Scientist: An arginine on a loop of our target, acylphosphatase from Lactococcus lactis, meets the starting minibinder through both its backbone and its charged side chain.

The target is: MFKVKMIVSGRVQGVGFRYFVIISARELGILGRVWNNDDGTVEILAQTEDEKKLEEFTAIVRGEKSSKGRLSPFAKVTDVKSSPANFPDFTDFNIKY

The 86-residue starting binder is: MDKEIKKMVKEMPKDELGAVLMVAQDHAKSDKEAKLVEKVMELAAKKFGIKKFNDKIFKKFFEALEKKRKKIEKMVKILQKALEKE

A model of the two together, with the target as the first chain:
Amino acid sequence: MFKVKMIVSGRVQGVGFRYFVIISARELGILGRVWNNDDGTVEILAQTEDEKKLEEFTAIVRGEKSSKGRLSPFAKVTDVKSSPANFPDFTDFNIKY
Amino acid sequence: MDKEIKKMVKEMPKDELGAVLMVAQDHAKSDKEAKLVEKVMELAAKKFGIKKFNDKIFKKFFEALEKKRKKIEKMVKILQKALEKE
Repeated sequence: MFKVKMIVSGRVQGVGFRYFVIISARELGILGRVWNNDDGTVEILAQTEDEKKLEEFTAIVRGEKSSKGRLSPFAKVTDVKSSPANFPDFTDFNIKY
Repeated sequence: MDKEIKKMVKEMPKDELGAVLMVAQDHAKSDKEAKLVEKVMELAAKKFGIKKFNDKIFKKFFEALEKKRKKIEKMVKILQKALEKE
């Protein structure tokens, strides 16, 4: 089981970014949560047993041109800080309120 | 513009069309296809008077996706096929 936390910076709030992240995560079988932080960043908890799917999901979140998913056309990611994380298992992927 | 695309924009409810366009954007196979989806989004925005795509708008689109997933996925495939002719 791979578990990571990502902190996403850029024009990522108010532009539908979280909903595009959910679509991509569910397509890849990624479990976890996504939410807006008060500092303007978006935080993601991502959990999977498939390291390749995690790599694909991370590339999408970074807005990489070669990725197999696409973000909101109104969003622009400028940085993603990814690190190992510890959190209870999720059974789906959704917004954390 | 393809007749099927014009029909879709003319006839679909706002939130369902928005859901189709979100999924089509996420699933776009090329930059060309993604730009074509963006063009359809602009036409839809003009029709529905949407001045800015914000999270409130995208939330409604996403809710429509969750409620009508099979219909939305079918319409995404129709849109993708029509875009290949552009």

Colleague: That is target Arg70. The site also includes nearby Pro73 and Phe74, the Gly14-Val15-Gly16 loop, and the helix from Phe17 to Glu27. All the structures and binding effects here, however reasonable they look, are computed rather than measured.

Scientist: What does Met41Phe do in the binder's third helix?

Colleague: It is predicted to stabilize the complex, and this design becomes the running best. Like methionine, the phenylalanine rests against target Pro73 and Phe74, but a rigid ring may fit those cyclic side chains better. Binder Gln25 also gains a hydrogen bond to the target's Leu71 backbone, and binder Phe62 reaches target Ile23.

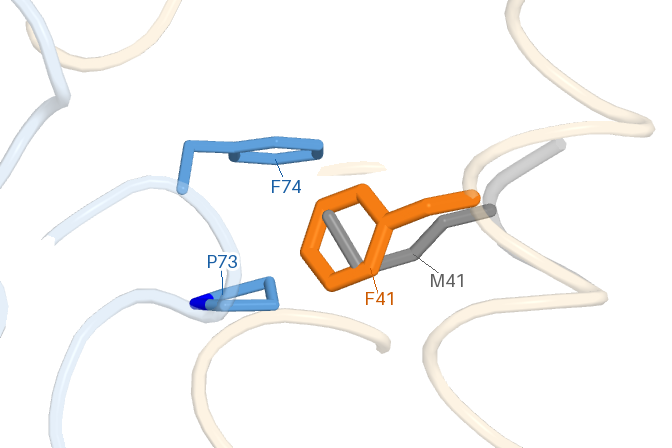
Met41Phe beside Pro73 and Phe74, with the old side chain gray, the new one orange and target residues blue. Only one of the repeated predictions is pictured each time, with dashes for its possible hydrogen bonds; the description keeps to bonds found in a majority of the models.

Scientist: And adding His27Leu/Glu38Asp?

Colleague: Predicted affinity decreases sharply. Leucine cannot keep the histidine's hydrogen bond to target Glu27, and the shorter aspartate hardly reaches target Pro73. The binder also loses its Gln25 bond to Leu71 and its Phe41 contact with Phe74. Either change could be responsible.

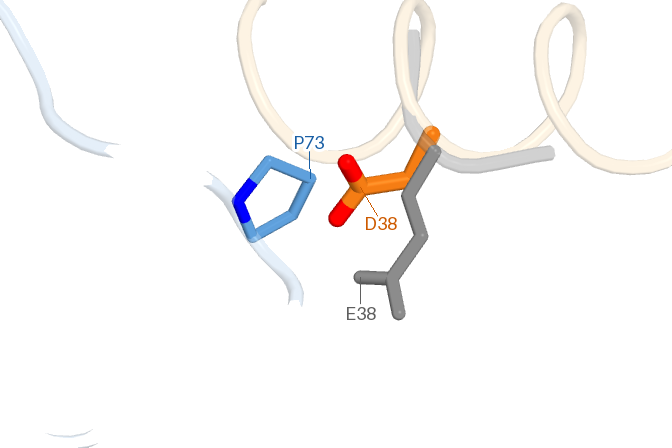
Glu38Asp beside target Pro73.

Scientist: What about His27Arg, in the second helix?

Colleague: Predicted binding is improved, and the change is carried forward. The hydrogen bond to target Glu27 becomes a salt bridge. Arginine is longer than histidine and more reliably positive, which probably suits that acidic partner, even though binder Phe58 loses contact with target Tyr19.

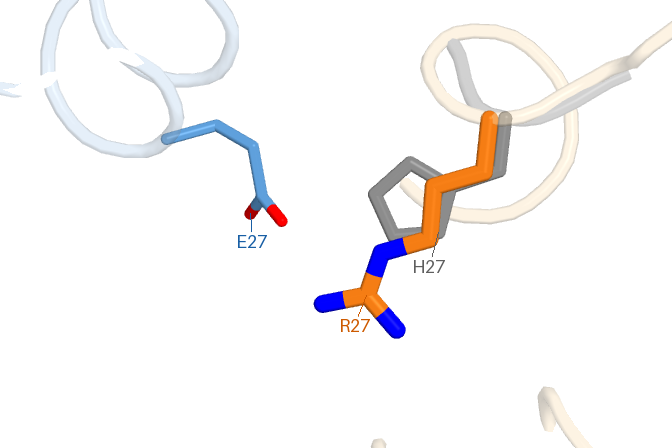
His27Arg beside target Glu27.

Scientist: How does Ser30Asn fare, in the following loop?

Colleague: Predicted binding is essentially unchanged, so Ser30 stays. Both small polar residues only graze target Arg70.

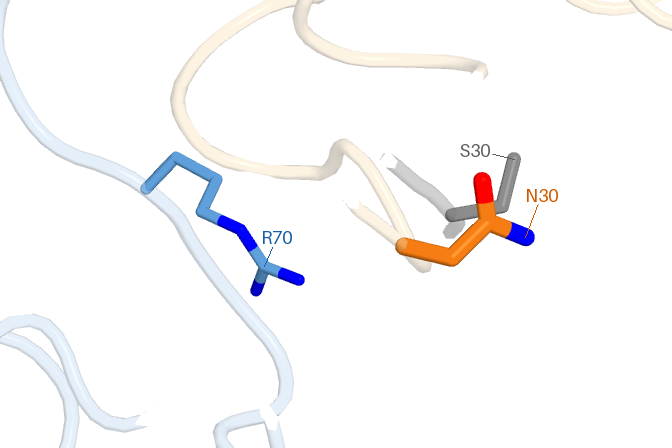
Ser30Asn beside target Arg70.

Scientist: And the loop changes Ser30Trp/Phe53His?

Colleague: They are predicted to destabilize the complex greatly. Tryptophan finds no lasting partner, while histidine gives up the phenylalanine's packing against target Phe74 and merely brushes Arg11, Gly14 and Val15. Binder Asn54 gains a backbone hydrogen bond with target Gly14, but binder Gln25 leaves Pro73. Lost nonpolar packing may matter, though the two changes are not separated.

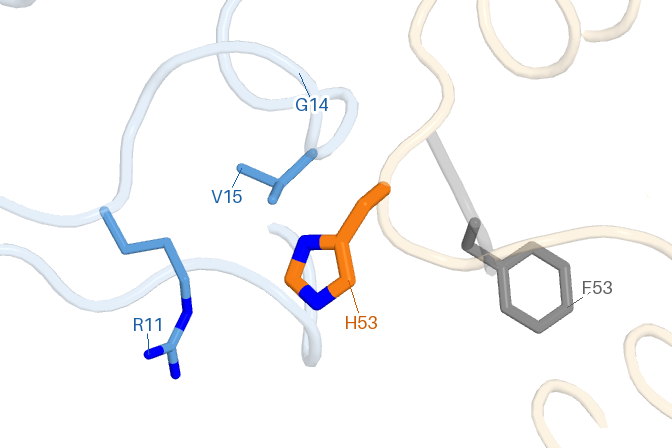
Phe53His near target Arg11, Gly14 and Val15, with the old binder laid onto the new pose.

Scientist: What happens with Met22Leu/Asp55Met?

Colleague: Predicted binding is greatly reduced, and no reliable bound arrangement emerges. In the running best, Met22 lies against target Tyr19, Phe20 and Ile23. Binder Asp55, in the fourth helix, hydrogen-bonds to the backbone of target Gly14, Val15 and Gly16 and forms a salt bridge with Arg18. Methionine cannot replace that carboxylate chemistry, although Leu22 may also contribute.

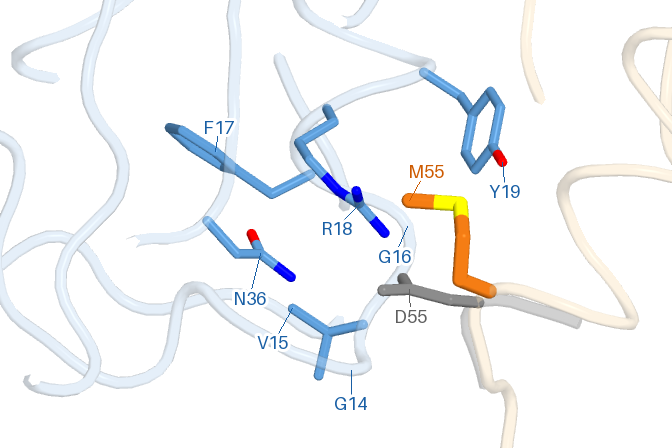
Asp55Met laid onto the earlier pose, near target Gly14 to Tyr19.

Scientist: What about Phe58Trp, a turn along that helix?

Colleague: Predicted affinity decreases. Tryptophan keeps the contacts with target Val15, Gly16, Phe20 and Phe74, adds Tyr19, and hydrogen-bonds to the Gly14 backbone. However, binder Asp55 loses its bonds to Val15 and Gly16, so the larger ring seems to gain contacts at its neighbour's expense.

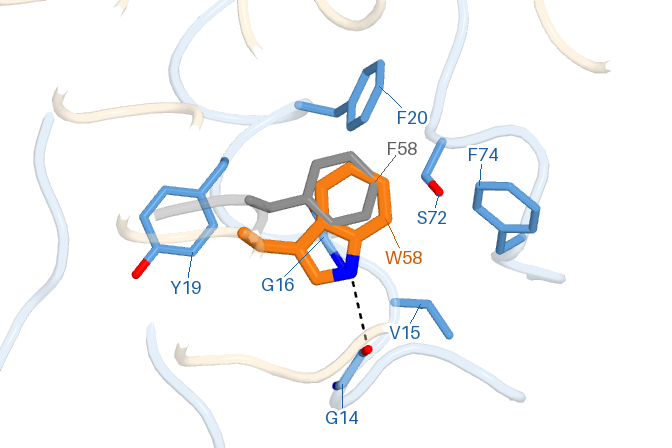
Phe58Trp among target Gly14, Val15, Gly16, Tyr19, Phe20 and Phe74.

Scientist: And Phe62Trp, a turn further?

Colleague: There is a large decrease in predicted affinity. Phenylalanine sits against target Tyr19, Ile22 and Ile23, whereas tryptophan trades Ile23 for Arg26. The bulkier ring probably fits this hydrophobic patch less well, even though binder Phe58 regains Tyr19.

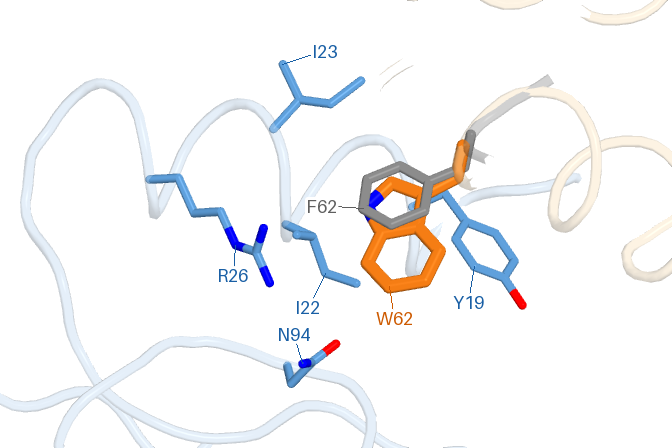
Phe62Trp beside target Tyr19, Ile22, Ile23 and Arg26.

Scientist: What does Glu38Gln do in the third helix?

Colleague: It leaves predicted binding about the same, and Glu38 stays. Both side chains lie against target Pro73, suggesting that this contact does not need the charge.

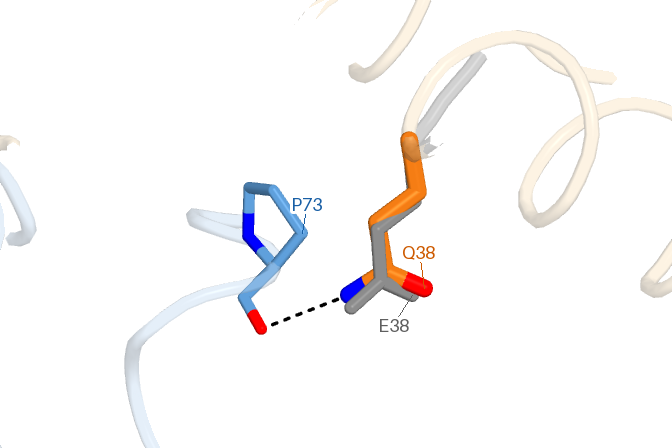
Glu38Gln beside target Pro73.

Scientist: How about Ala34Glu/Phe62Asn?

Colleague: The pair is predicted to destabilize the complex severely, leaving the binder's placement uncertain. Before the changes, binder Ala34 rests against target Arg70, and Phe62 covers the hydrophobic patch on the target helix. A small polar asparagine would probably cover it poorly, but the glutamate's share is unknown.

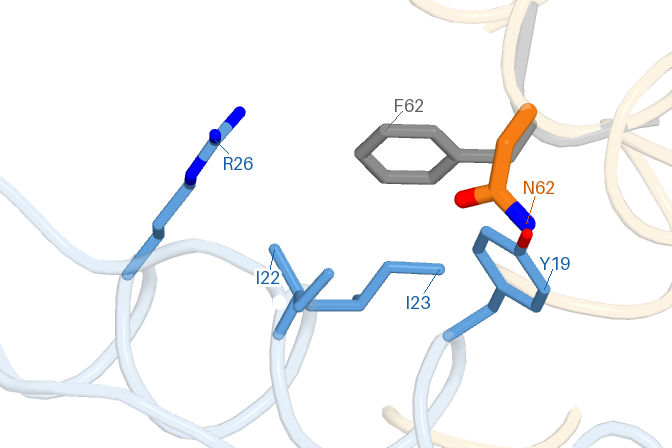
Phe62Asn laid onto the earlier pose, near target Tyr19, Ile22, Ile23 and Arg26.

Scientist: And Ala28Ser/Phe53Tyr, both in loops?

Colleague: Predicted affinity increases, and both changes join the running best. Where alanine only skims target Arg70, serine makes a backbone hydrogen bond to it. Tyrosine preserves the aromatic packing against target Phe74. The new bond may help, but neither change can take the credit alone.

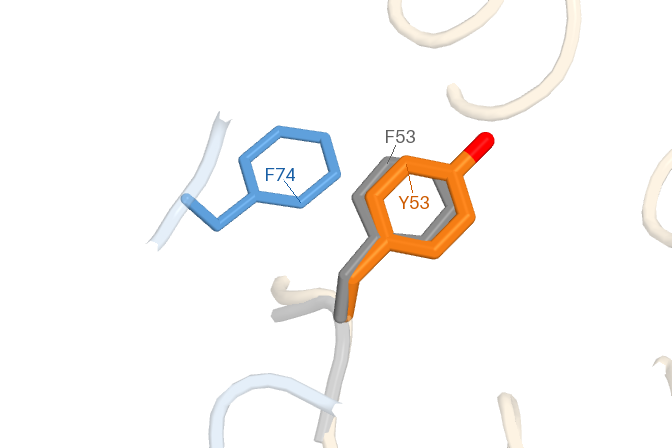
Phe53Tyr beside target Phe74.

Scientist: What does Asp55Tyr do to that design?

Colleague: Predicted binding is much reduced, with no dependable placement on the target. A bulky, neutral ring presumably cannot reproduce the aspartate's hold on the target's Gly14 to Gly16 backbone or its pairing with Arg18.

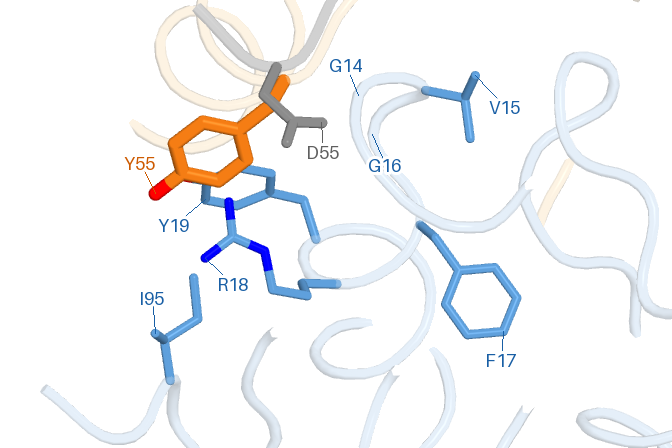
Asp55Tyr laid onto the earlier pose, near target Gly14 to Tyr19.

Scientist: And Asp55Glu/Lys59Arg?

Colleague: Predicted affinity decreases steeply, although both charges are preserved. Arginine leans on target Tyr19 as lysine does. Glutamate keeps the salt bridge to target Arg18 and the bond to Gly16, but loses Val15, bonds to Gly14 through its own backbone, and touches Tyr19. Its extra carbon may spoil the fit to the loop, though Arg59 could also matter.

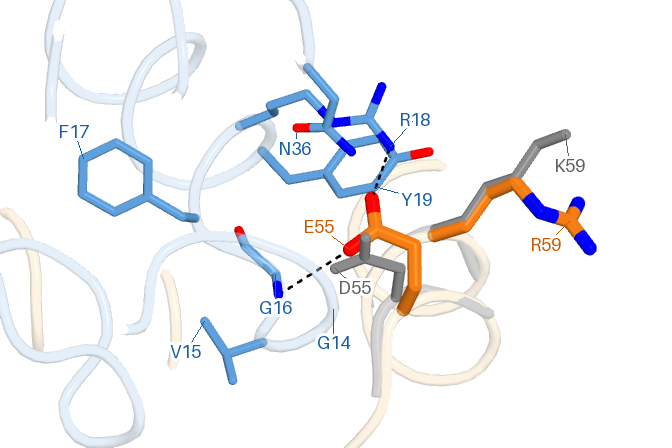
Asp55Glu/Lys59Arg near target Gly14 to Tyr19.

Scientist: What about Asp26Tyr/Lys29Tyr?

Colleague: These are predicted to destabilize the complex strongly, and no trustworthy bound structure results. Binder Asp26, in the second helix, normally touches target Ile23, hydrogen-bonds to Ser24 and pairs backbone to backbone with Arg70, which the binder's loop residue Lys29 scarcely reaches. Crowding at position 26 is a plausible cause, but it is not isolated.

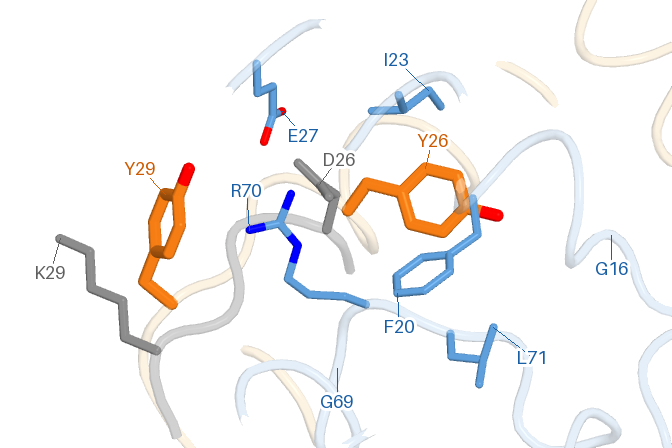
Asp26Tyr/Lys29Tyr near target Phe20, Ile23, Glu27 and Arg70.

Scientist: How does Asn54Phe fare, just before the fourth helix?

Colleague: Predicted binding is reduced. Either residue makes only glancing contact with target Gly14. Binder Gln25 loses its bond to target Leu71, but the local contacts do not explain the result.

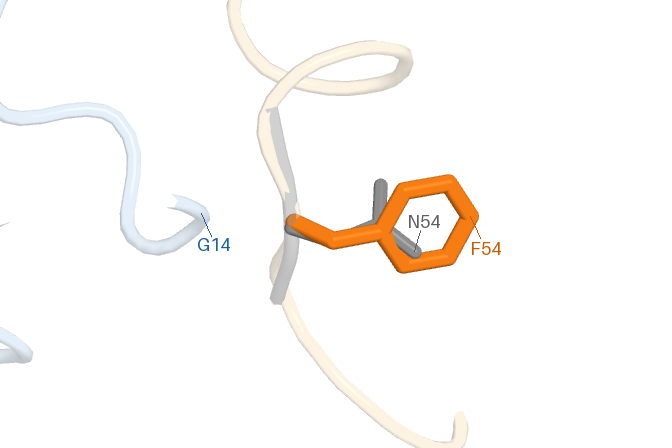
Asn54Phe beside target Gly14.

Scientist: And Asp55Met/Phe58Tyr?

Colleague: Predicted affinity decreases greatly, and the binding geometry is unresolved. Methionine again removes the carboxylate that holds the target loop and Arg18, while tyrosine brings a hydroxyl to a ring lying against target Val15, Gly16, Phe20 and Phe74. Losing aspartate fits the other results at position 55, but the tyrosine's own effect is unknown.

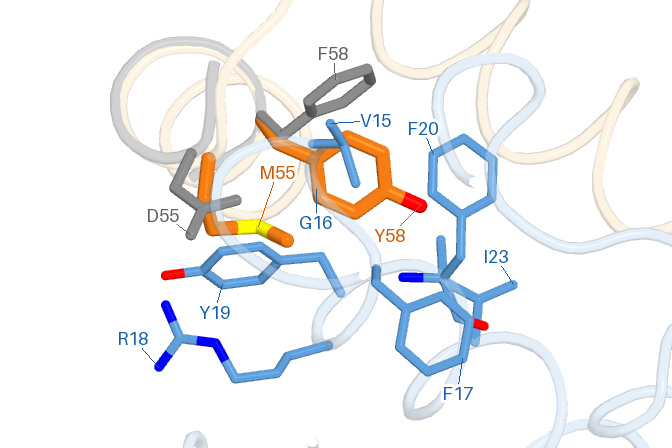
Asp55Met/Phe58Tyr laid onto the earlier pose, near target Val15 to Phe20 and Ile23.

Scientist: What happens with Arg27Asn?

Colleague: It is predicted to destabilize the complex. The short, neutral asparagine hardly reaches target Glu27, so the salt bridge disappears. Binder Ser28 gains a hydrogen bond to target Arg70, while binder Gln25 loses its packing there. This supports a long, positive side chain at position 27.

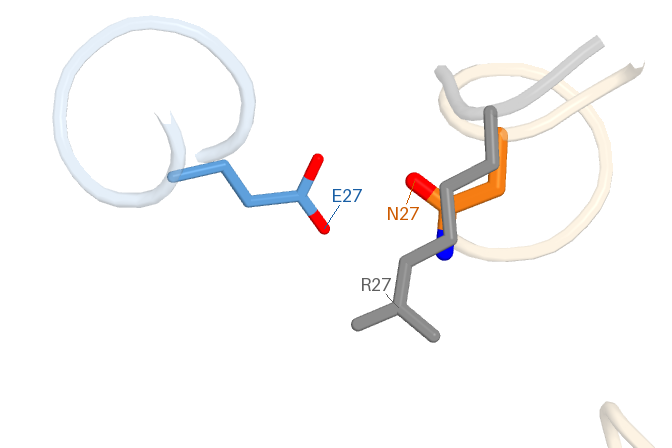
Arg27Asn beside target Glu27.

Scientist: And Gln25Arg, in the same helix?

Colleague: Predicted binding is severely reduced, with no convincing bound arrangement. The glutamine nestles among target Phe20, Arg70 and Pro73 and hydrogen-bonds to the Leu71 backbone. Arginine may be too long for that space, and would put a positive charge near Arg70.

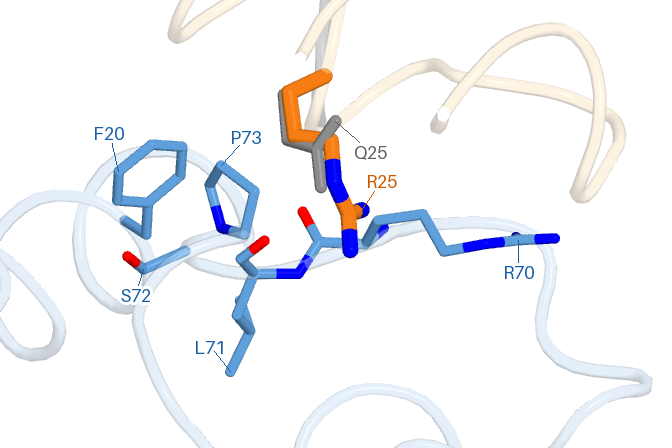
Gln25Arg laid onto the earlier pose, near target Phe20 and Arg70 to Pro73.

Scientist: What about Asp31Asn/Ala34Arg, in the third helix?

Colleague: Predicted affinity decreases by a wide margin. Asparagine loses the aspartate's salt bridge with target Arg70, and arginine sets a like charge beside it, where alanine makes only faint contact. Binder Gln25 also loses its packing against Arg70. Both changes plausibly worsen the charge match.

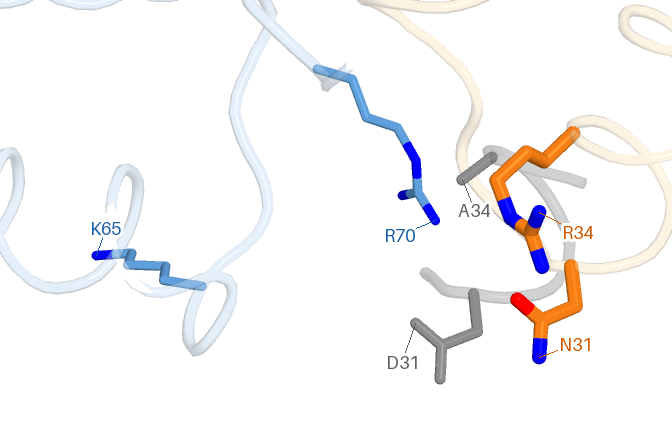
Asp31Asn/Ala34Arg near target Lys65 and Arg70.

Scientist: Which design ranks highest overall?

Colleague: The one carrying His27Arg/Ala28Ser/Met41Phe/Phe53Tyr. Its predicted binding is greatly improved over the start, and its interface is modelled with confidence.

Its sequence is: MDKEIKKMVKEMPKDELGAVLMVAQDRSKSDKEAKLVEKVFELAAKKFGIKKYNDKIFKKFFEALEKKRKKIEKMVKILQKALEKE

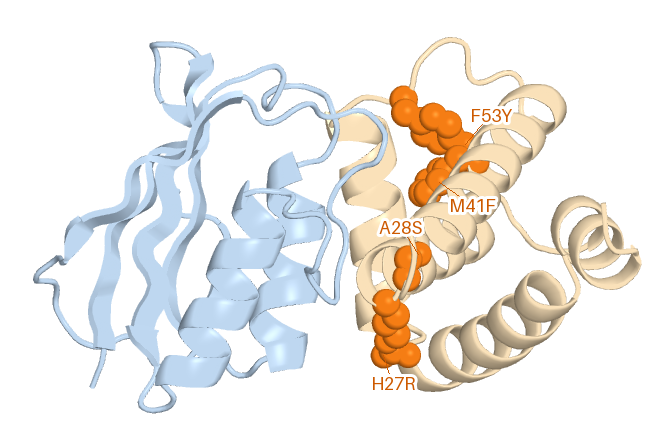
The whole final complex, with the target pale blue, the binder pale orange and side chains that differ from the start as orange spheres.

Scientist: So what does this target want from a binder?

Colleague: The predictions favor aspartate at binder position 55, where a short carboxylate meets both the target's Gly14 to Gly16 backbone and Arg18. They favor phenylalanine at 58 and 62 along the target's hydrophobic surface, phenylalanine at 41 against Pro73 and Phe74, and phenylalanine or tyrosine at 53. Binder Met22 and Leu65 add nonpolar packing, though neither is varied alone.

Around that core, they favor matched polar partners: Arg27 opposite target Glu27, and Gln25, Asp26, Ser28 and Asp31 around the target's Arg70 loop, with the last three supported only by paired changes. Binder position 30 tolerates asparagine, and 38 tolerates glutamine. The predictions argue against replacing Asp55, enlarging 58 or 62 to tryptophan, putting phenylalanine at 54, or bringing more positive charge close to target Arg70.